User: The target is the adaptor protein ClpS core domain-containing protein from Mesangiospermae, and the binder is a nanobody. Residues are numbered sequentially along each chain shown, not by an antibody scheme.

Target sequence: MKDKRGTGSGDSYRVLLIDDTRHSEKLVAKVLPQVVPSVTPDDARKLFHESREHGMAIVIVTVKEHAEFYAQMMVRGGLRSTIEPDSSTL

Starting binder sequence: QVQLQESGGGLVQAGGSLRLSCAGSGRISSFANVAWFRQAPGKEREFVSSIFMYNDILVYRDSVKGRFTIARDNAANAVYLQMNSLKPEDTAVYYCAARDSRREYQYWGQGTQVTVSS

Backbone model:
């Protein structure tokens, strides 16, 4: 099985919205739902404010290949993004 | 259980520099990220800077970008915040915080006072 989602066996990655000077609530609310369809504009606004307050916000947790794709598309849309391993395995 | 301790705060004239250190009783490199926050009297605590351990991505609040540098030293088990060109508005208690796998920062230091006189 190539896609072991939600298992926490080392296959899951968090997609992060990283705070950046160029972000605005409007930009994040436009771009983030275009890249990650499960994120609504209201979710995106909350994630923007969270990223301002904490330096980052977790957008979605998924398999590495999808996380890399989402982060890349966020970057192309003008957002700062990276991924990190989801080390919440139990 | 990790305990964090800040050091390096003090009184400095505007334009001066200070280096803050964040040391941990456990391995700091095992966190998802380590961040600096600050709180001035009567104000809400605000994010200053962070380093992400997976890929060494650095984040800075707009008002400190270009003046502050965050770095880690794994051998010393510490994270540093080099603060240059300090301004009176940088006066605050500075806190080191760490996040493991959750959304929120779980571990916080006691804080170190930075006072910048004009």
């Amino acid at each position: 099985m190539k896609d072991k989602r939600g298992t926490g066996s080392g296959d899951s990655y968090r997609v992060l919205l990283i705070d950046d000077t160029r972000h605005s609530e409007k930009l994040v609310a436009k771009v983030l739902p275009q890249v990650v369809p499960s994120v609504t504009p209201d979710d995106a606004r909350k994630l923007f404010h969270e990223s301002r307050e904490h330096g980052m916000a977790i957008v979605i947790v998924t398999v590495k290949e999808h996380a890399e794709f989402y982060a890349q598309m966020m970057v192309r849309g003008g957002l700062r993004s990276t991924i990190e391993p989801d080390s919440s395995t139990l | 259980q990790v305990q964090l301790q800040e050091s390096g705060g003090g009184l400095v004239q505007a334009g001066g520099s200070l280096r803050l250190s964040c040391a941990g009783s456990g391995r700091i490199s095992s966190f998802a990220n380590v961040a600096w926050f600050r709180q001035a009297p009567g104000k809400e605590r605000e994010f200053v800077s962070s380093i992400f351990m997976y890929n060494d991505i650095l984040v800075y609040r707009d008002s400190v970008k270009g003046r502050f540098t965050i770095a880690r030293d794994n051998a010393a088990n510490a994270v540093y915040l080099q603060m240059n060109s300090l301004k009176p508005e940088d006066t605050a208690v500075y806190y080191c915080a760490a996040r493991d796998s959750r959304r929120e920062y779980q571990y916080w230091g006691q804080g170190t006072q930075v006072t910048v006189s004009s």

Nobody has measured binding here: the structures, and the effects of every mutation, are computed by a structure prediction model.

Take Val59→Tyr first. Val59 is in the binder's CDR2 and packs against the target's Ile18. Rate this mutation: helps, hurts, or neutral?

Advisor: Hurts, and by a large margin in the prediction. The starting design stays the working design. With Tyr59 the model no longer settles on a reliable placement for the binder, so there are no new contacts to interpret. Tyr is much larger than Val, and a likely reason is that the space beside Ile18 suits only a compact side chain.

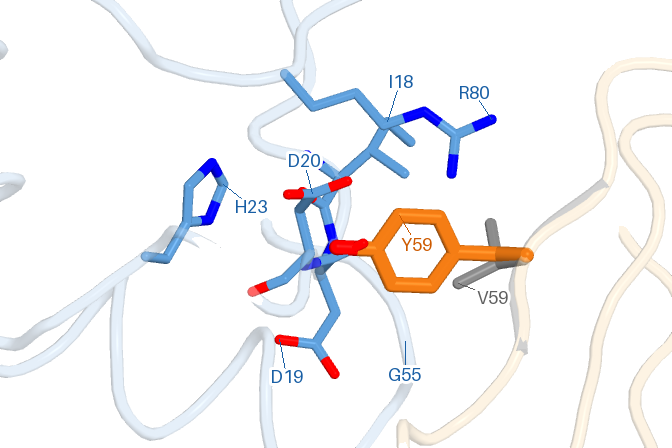
Val59→Tyr, laid onto the earlier design's pose, with target residues Ile18, Asp19, Asp20, His23, Gly55 and Arg80; the old side chain is gray, the new one orange and the target's residues blue. In every panel, a dashed line is a polar contact in that particular model; the text follows the consensus of the predictions, so the two can differ.

User: Now Ala32→Thr, in CDR1. Ala32 only grazes the target's Arg14 and Glu84. Claim: this mutant and the working design bind the target about equally. True or false?

Advisor: False; the mutant is predicted to bind far worse, so Ala32 stays for now. Thr32 does gain packing against the target's Glu84, but the binder's Tyr54 loses its packing on Ile83. Thr is bulkier than Ala, and the extra size probably disturbs the neighboring contacts more than it contributes.

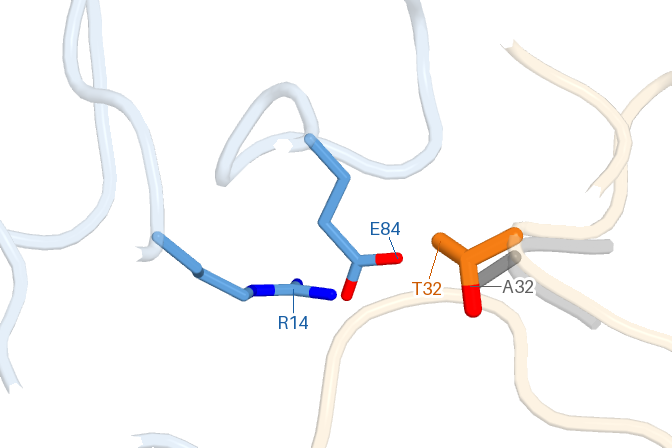
Ala32→Thr, with target residues Arg14 and Glu84.

User: Tyr105 is in CDR3. Its side chain hydrogen-bonds to the backbone of the target's His54 and packs on that same residue. Does Tyr105→Arg improve binding, or is it a liability?

Advisor: It's a liability, and a severe one by prediction; Tyr105 is kept. The mutant gives no dependable pose, so neither His54 contact can be counted on. Arg swaps a flat aromatic ring for a flexible, positively charged chain, which is probably a poor replacement for a residue that packs on His54.

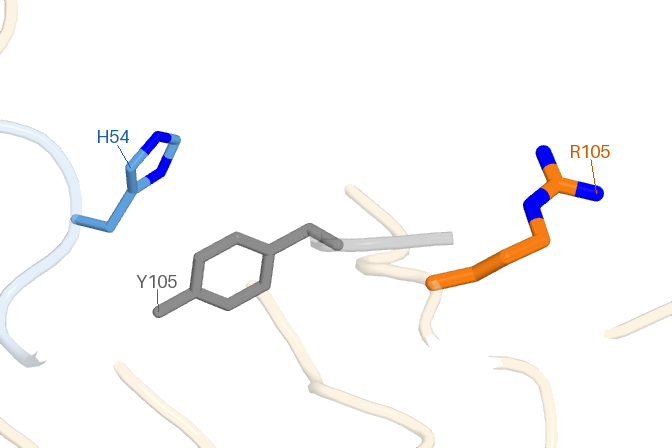
Tyr105→Arg, with target residue His54.

User: Next, a triple mutant: Ala32→Ser + Asn55→Asp + Ile57→Val. Ala32 in CDR1 grazes the target's Arg14 and Glu84. In CDR2, Asn55 hydrogen-bonds to Thr82 and Ile57 packs on Thr82. Describe the binding consequence.

Advisor: Improvement, as predicted, and a plain one. All three mutations carry forward into the working design. Ser32 now hydrogen-bonds to the target's Arg14. Asp55 keeps the hydrogen bond to Thr82 and also packs on it, while Val57 touches both Ile18 and Thr82. In CDR3, Arg102 packs on Arg14, and Glu104 gains a hydrogen bond and packing with His54. A small polar group facing Arg14 is plausible chemistry, but the three changes arrive together, so none can be singled out for the gain.

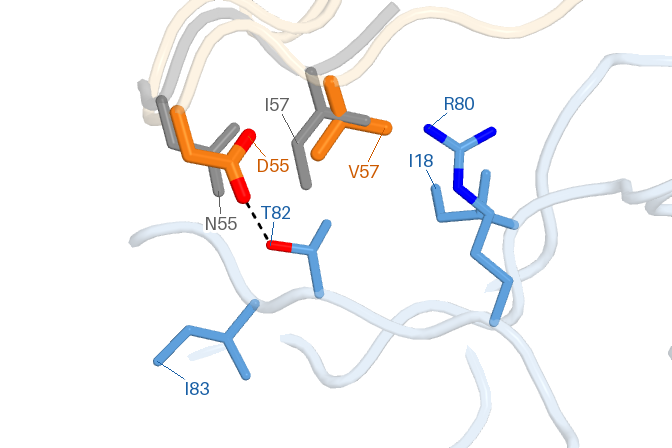
Ile57→Val and Asn55→Asp, with target residues Ile18, Arg80, Thr82 and Ile83.

User: On that design, consider Ser101→Gly in CDR3. Ser101 makes only slight contact with the target's Arg14. Is the mutation likely to be harmful to binding?

Advisor: No, likely neutral: the mutant is predicted to bind about as well as the working design, which stays unchanged. Gly101 makes a backbone hydrogen bond to Arg14, and the binder's Arg103 gains a salt bridge with the target's Glu50. Against that, Asp55 no longer packs on Thr82, Val57 lets go of Ile18, and Arg102 moves away from Arg14. Ser101's side chain does little at the interface, so trimming it probably costs little.

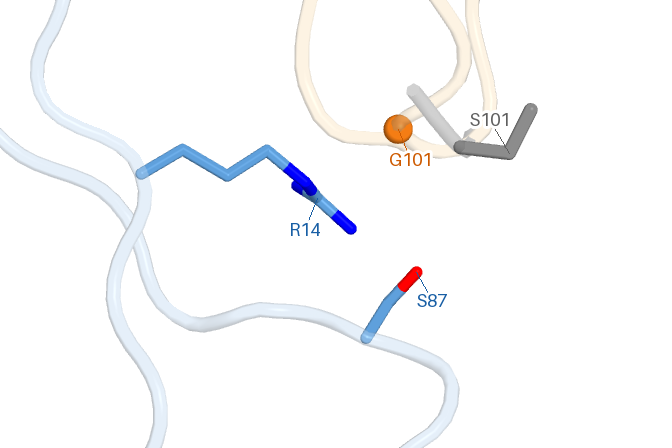
Ser101→Gly, with target residues Arg14 and Ser87.

User: Arg102, also in CDR3, forms a salt bridge with the target's Asp86 and packs on Arg14, Ile58 and Val61, although its charge lies close to the like charge of Arg14. Rate Arg102→Tyr: helps, hurts, or neutral?

Advisor: Hurts, according to the prediction, though less drastically than the mutations at positions 59 and 105. Arg102 is retained. Tyr102 merely grazes Ile58. Elsewhere, Asp55 loses its packing on Thr82, and Glu104 loses both of its contacts with His54. Tyr carries no positive charge to pair with Asp86, and that is the likeliest cost.

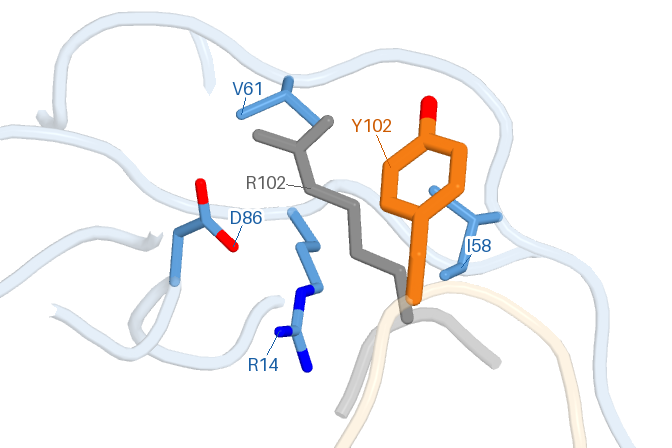
Arg102→Tyr, with target residues Arg14, Ile58, Val61 and Asp86.

User: Phe52 in CDR2 packs on Leu16, Ile18 and Met56 of the target, a greasy patch. Claim: the Phe52→Trp mutant and the working design bind the target about equally. True or false?

Advisor: False; the mutant is predicted to bind far worse, and Phe52 stays. Trp is aromatic and largely nonpolar, so it might seem a natural fit for this patch, yet the model finds no trustworthy pose with it. Its larger ring system is probably too big for the space that Phe fills.

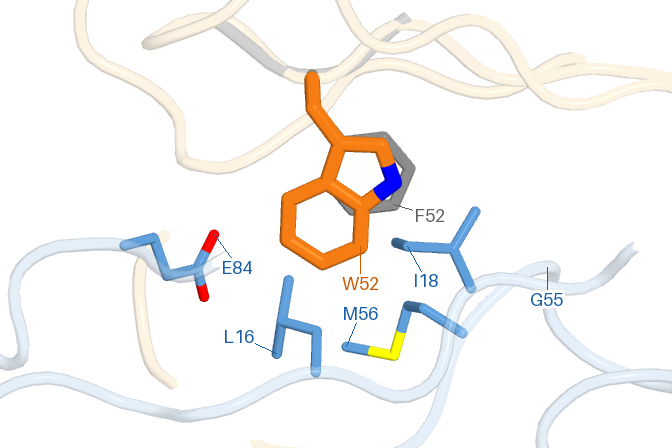
Phe52→Trp, laid onto the earlier design's pose, with target residues Leu16, Ile18, Gly55, Met56 and Glu84.

User: Then a subtler change at the same place, Phe52→Tyr. The old side chain has the same contacts: Leu16, Ile18 and Met56. Does it improve binding, or is it a liability?

Advisor: It's a liability, again with a large predicted loss, and the working design keeps Phe52. Here too the binder's placement becomes unreliable. Tyr is essentially Phe with a hydroxyl added, so the likely problem is a polar group, slightly larger as well, against a nonpolar patch.

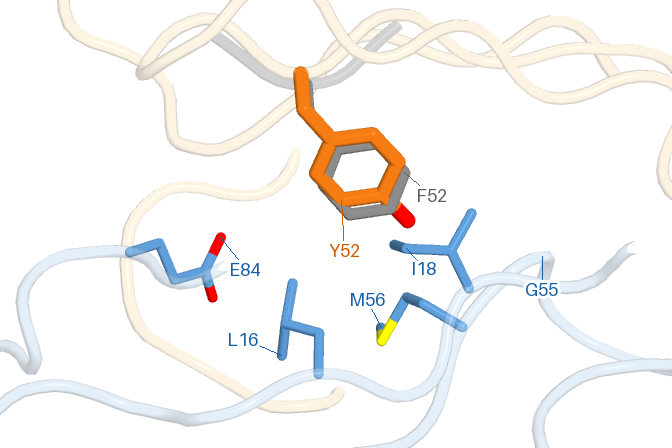
Phe52→Tyr, with target residues Leu16, Ile18, Gly55, Met56 and Glu84.

User: Back to Arg102, with its salt bridge to the target's Asp86 and its packing on Arg14, Ile58 and Val61. Describe the binding consequence of Arg102→Ser.

Advisor: Decline, by prediction, and a plain rather than a drastic one. Arg102 remains. Ser102 has only a faint touch on Ile58. Ser101 picks up a backbone hydrogen bond to Arg14, but Glu104 loses its hydrogen bond to His54 and its packing there. Like Tyr, Ser cannot supply the positive charge that pairs with Asp86, and it is too short to replace Arg's packing.

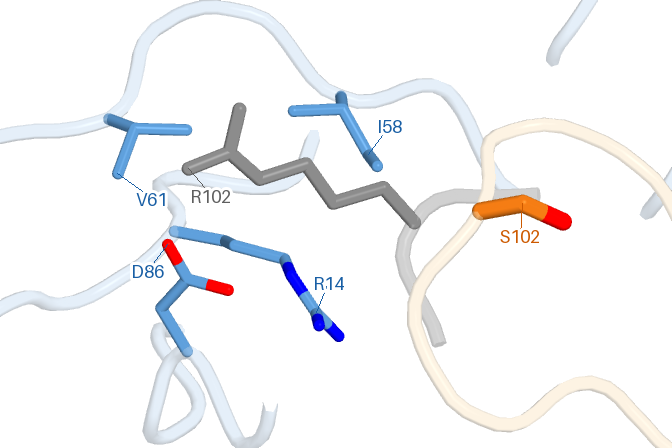
Arg102→Ser, with target residues Arg14, Ile58, Val61 and Asp86.

User: Tyr54 in CDR2 packs on four target residues: Tyr13, Ile83, Glu84 and Pro85. Is Tyr54→Met likely to be harmful to binding?

Advisor: Yes, likely harmful, with a large predicted drop; Tyr54 stays in the working design. Met54 keeps only the packing on Pro85. Other contacts shift too: Ser101 gains a backbone hydrogen bond to Arg14, while Ser32 loses its hydrogen bond to that residue, Asp55 loses its packing on Thr82, and Arg102 is no longer close to Arg14. Met is nonpolar but lacks a broad aromatic ring, which probably explains the lost packing.

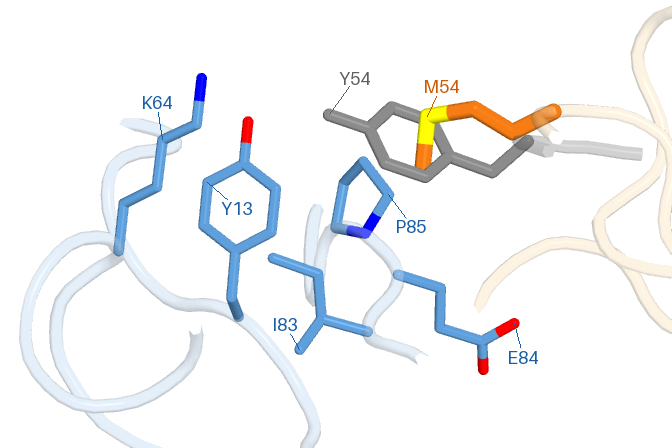
Tyr54→Met, with target residues Tyr13, Lys64, Ile83, Glu84 and Pro85.

User: Ser30 is in CDR1 and has only marginal contact with the target's Thr89. Rate Ser30→Asp: helps, hurts, or neutral?

Advisor: Helps, the prediction says, by a plain margin. Asp30 joins the working design. It packs on the target's Leu90, but other contacts disappear: Val57 no longer packs on Ile18, and Glu104 loses its hydrogen bond and packing with His54. An acidic side chain beside Leu90 is not an obvious chemical match, and the contacts don't account for the gain.

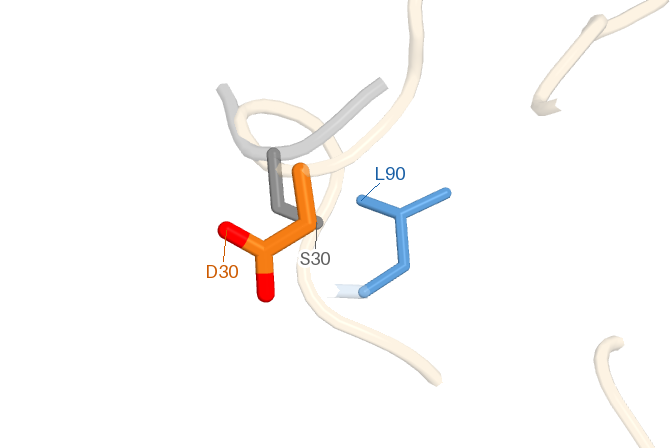
Ser30→Asp, with target residue Leu90.

User: With Asp30 in place, return to Tyr54, which still packs on Tyr13, Ile83, Glu84 and Pro85. Claim: the Tyr54→Ile mutant and the working design bind the target about equally. True or false?

Advisor: False; the mutant is predicted to bind far worse, so Tyr54 is kept. Ile54 packs on Pro85 alone, just as Met54 does, and Arg102 loses its salt bridge with Asp86. Ile is also nonpolar without being aromatic, so the two results together suggest that greasiness alone cannot stand in for Tyr's broad ring.

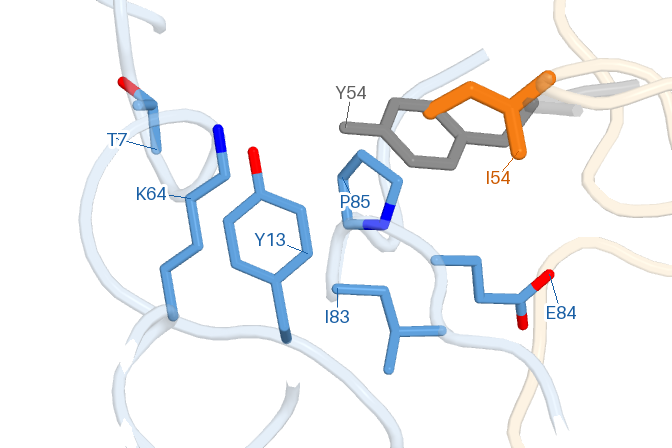
Tyr54→Ile, with target residues Thr7, Tyr13, Lys64, Ile83, Glu84 and Pro85.

User: Another triple mutant: Asp30→Ile + Asp55→Gln + Val59→Met. Asp30 in CDR1 packs on Leu90. In CDR2, Asp55 hydrogen-bonds to Thr82, and Val59 packs on Ile18 and Asp19. Does the combination improve binding, or is it a liability?

Advisor: It's a liability, with a large predicted loss, and none of the three mutations is adopted. The model cannot place this mutant with any assurance, so the new side chains have no contacts worth reading. Met59 is longer than Val, which may be a problem in a spot that also rejects Tyr, but the combination cannot show how much each change matters.

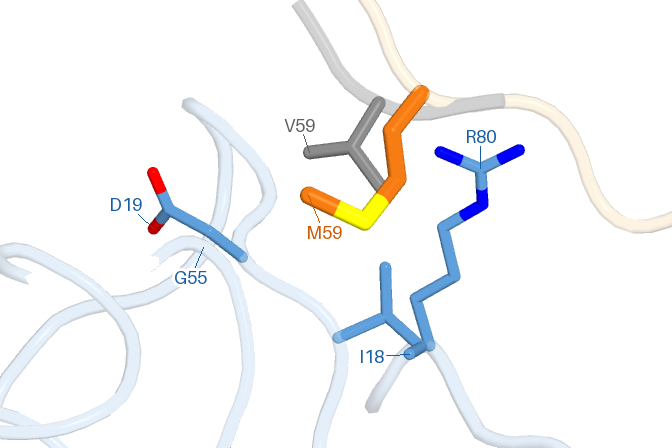
Val59→Met, with target residues Ile18, Asp19, Gly55 and Arg80.

User: Then position 59 by itself: Val59→Lys. Val59 packs on Ile18 and Asp19 of the target. Describe the binding consequence.

Advisor: Decline, and a large one in the prediction. Val59 stays. No convincing pose emerges, even though the target's Asp19 is nearby and carries the opposite charge to Lys. The long, charged chain is probably a poor substitute for compact, nonpolar Val next to Ile18.

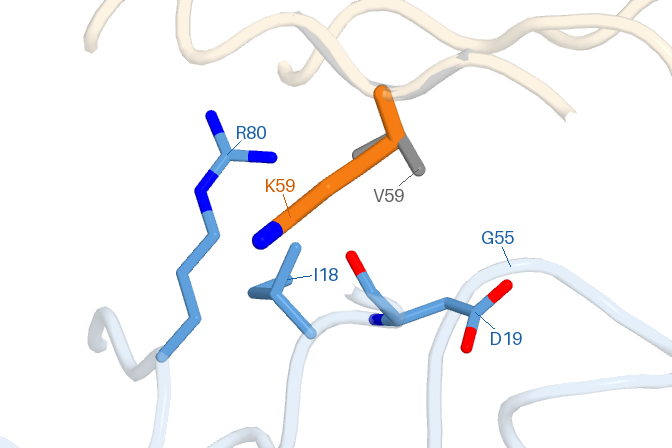
Val59→Lys, laid onto the earlier design's pose, with target residues Ile18, Asp19, Gly55 and Arg80.

User: Ser101 in CDR3 still has only slight contact with Arg14. Is Ser101→Thr likely to be harmful to binding?

Advisor: Yes, likely harmful, and the predicted loss is large; Ser101 is retained. Thr101 lightly brushes Arg14, Asp86, Ser87 and Ser88, so it reaches more of the target without gaining a firm contact. Since the smaller Gly is predicted to be neutral here, the likely trouble is Thr's added bulk.

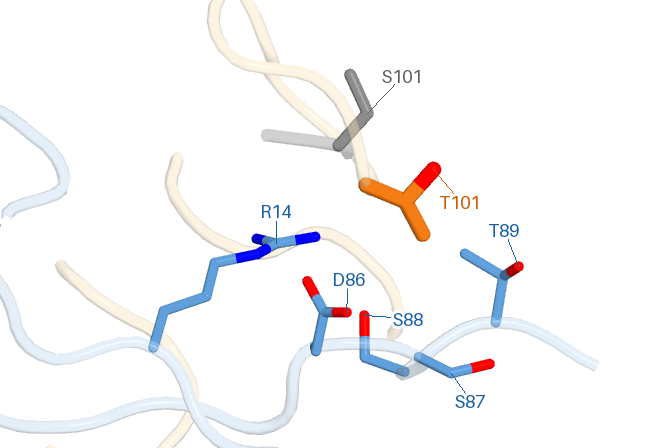
Ser101→Thr, with target residues Arg14, Asp86, Ser87, Ser88 and Thr89.

User: Consider Phe31→Leu + Asn33→Gln + Asp55→Asn. Phe31 and Asn33, both in CDR1, have no steady contact with the target, while Asp55 in CDR2 hydrogen-bonds to Thr82. Rate the combination: helps, hurts, or neutral?

Advisor: Hurts, with a large predicted loss, so the working design is unchanged. Asn55 keeps the hydrogen bond to Thr82, Gln33 just reaches Met56, and Leu31 finds no steady contact. Val59 gains packing on Gly55, Ser101 a backbone hydrogen bond to Arg14, and Arg103 a salt bridge with Glu50. In exchange, Ser32 loses its hydrogen bond to Arg14, and Arg102 draws away from Arg14 and loses its packing on Ile58. The contacts don't settle why the loss is so large, or which mutation causes it.

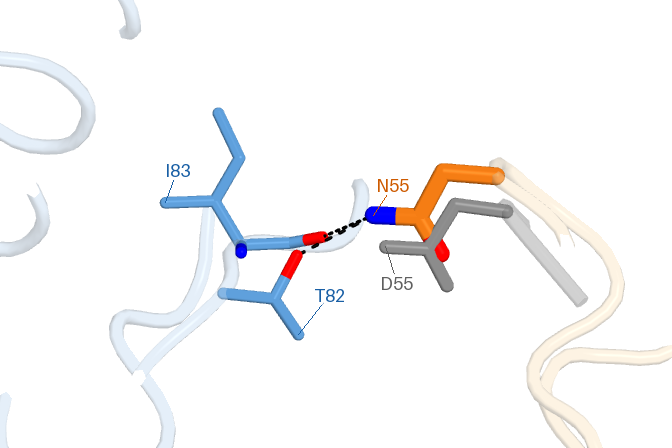
Asp55→Asn, with target residues Thr82 and Ile83.

User: Glu104 in CDR3 now has only a light touch on the target's His54. Claim: the Glu104→Tyr mutant and the working design bind the target about equally. True or false?

Advisor: False; the mutant is predicted to bind better, by a plain margin, and Tyr104 enters the working design. It hydrogen-bonds to the target's Glu50 and packs on Glu50, His54 and Met56. Val57 also regains its packing on Ile18. An aromatic side chain that can also hydrogen-bond probably suits this mixed surface better than Glu, which barely engages it.

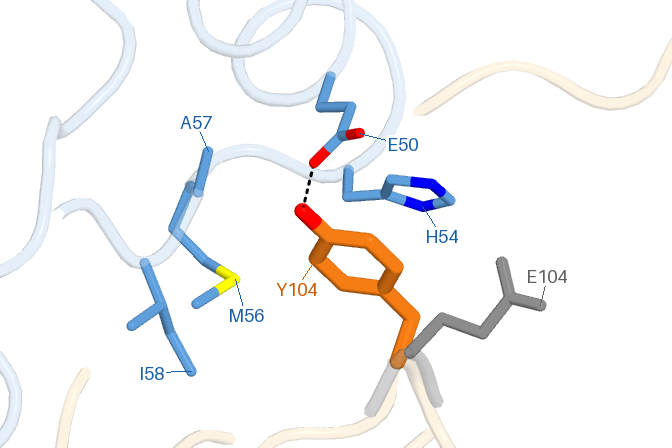
Glu104→Tyr, with target residues Glu50, His54, Met56, Ala57 and Ile58.

User: On top of Tyr104, take Ser29→Leu + Phe31→Trp + Val59→Asn. In CDR1, Ser29 has no steady contact and Phe31 only grazes Leu90. Val59 in CDR2 packs on Ile18 and Asp19. Does this improve binding, or is it a liability?

Advisor: It's a liability, with another large predicted loss, and all three mutations are dropped. The binder's position on the target becomes uncertain. Asn59 is close to Val in size but polar, which may suit Ile18 poorly; still, the changes at 29 and 31 could share the blame.

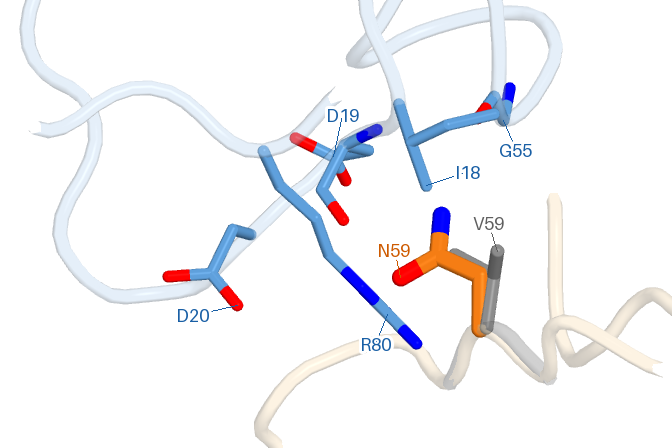
Val59→Asn, laid onto the earlier design's pose, with target residues Ile18, Asp19, Asp20, Gly55 and Arg80.

User: Phe52 again, packing on Leu16, Ile18 and Met56. Describe the binding consequence of Phe52→Leu.

Advisor: None, or close to it: the mutant is predicted to bind about as well as the working design, which keeps Phe52. Leu52 has only light contact with Leu16, Ile18 and Thr82. Val59 gains packing on Gly55, while Tyr54 loses Ile83 and Val57 loses Ile18. Leu is smaller than Phe but still nonpolar, which probably makes it tolerable where Trp and Tyr are not.

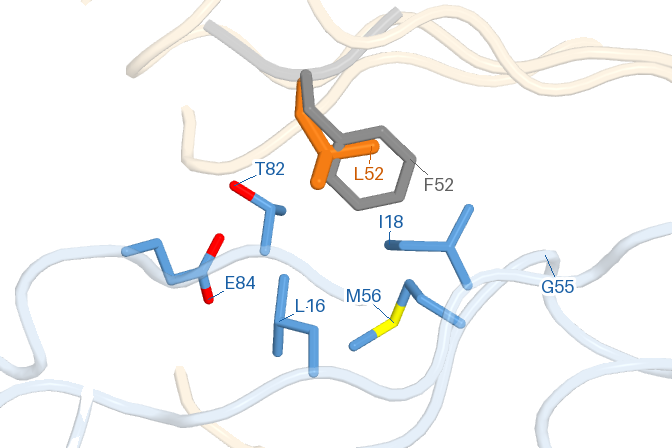
Phe52→Leu, with target residues Leu16, Ile18, Gly55, Met56, Thr82 and Glu84.

User: Which design stands as the best overall, and how does it compare with the start?

Advisor: The best is the working design with Tyr104. It differs from the start by Ser30→Asp, Ala32→Ser, Asn55→Asp, Ile57→Val and Glu104→Tyr, and it is predicted to bind far better than the starting design, with a confidently modelled interface.

Final binder sequence: QVQLQESGGGLVQAGGSLRLSCAGSGRISDFSNVAWFRQAPGKEREFVSSIFMYDDVLVYRDSVKGRFTIARDNAANAVYLQMNSLKPEDTAVYYCAARDSRRYYQYWGQGTQVTVSS

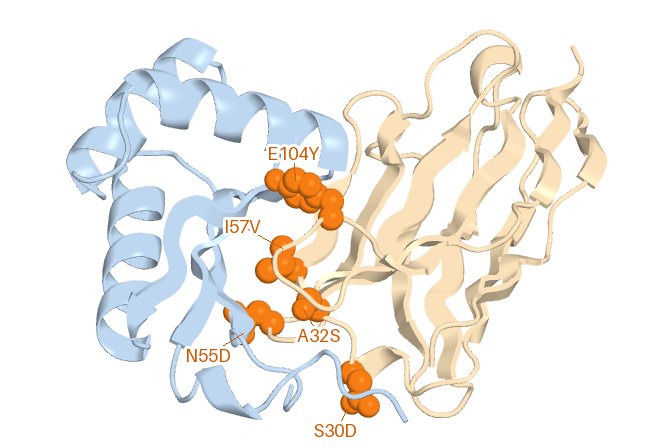
The whole final complex, with the target in pale blue, the binder in pale orange, and the side chains that differ from the start as orange spheres.

User: So what does this target want from a binder?

Advisor: The predictions favor a nonpolar CDR2 core that fits closely. Position 59, against Ile18 and Asp19, favors compact Val: Tyr and Lys each fail alone, and Met and Asn fail within combinations. Position 52, facing Leu16, Ile18 and Met56, accepts Phe or Leu but not the larger Trp or the more polar Tyr. Position 54 favors a broad aromatic side chain; Tyr covers Tyr13, Ile83, Glu84 and Pro85, while Met and Ile hold only Pro85.

In CDR3, they favor a positive charge at 102 to pair with Asp86, since both Tyr and Ser weaken predicted binding. Tyr at 104 is favored over Glu, engaging Glu50, His54 and Met56. Tyr105 looks important for His54, though Arg is the only alternative tried. Position 101 favors something small: Ser and Gly are about equal, and Thr is much worse.

Other positions deserve more caution. Asp30 is favored over Ser for reasons the contacts don't reveal. Ser32 reaches Arg14 and Asp55 holds Thr82, but these arrive together with Val57, so their separate worth is unknown; Thr at 32 is clearly disfavored when tried on the starting design. Changes at 29, 31 and 33 appear only in failing combinations, which leaves their own effects open.

What to avoid, then, is extra bulk at 32, 59 and 101, polar or oversized groups at 52, loss of the aromatic ring at 54, and loss of the positive charge at 102. All of this is what the model expects, and only experiments could show whether the binder really binds.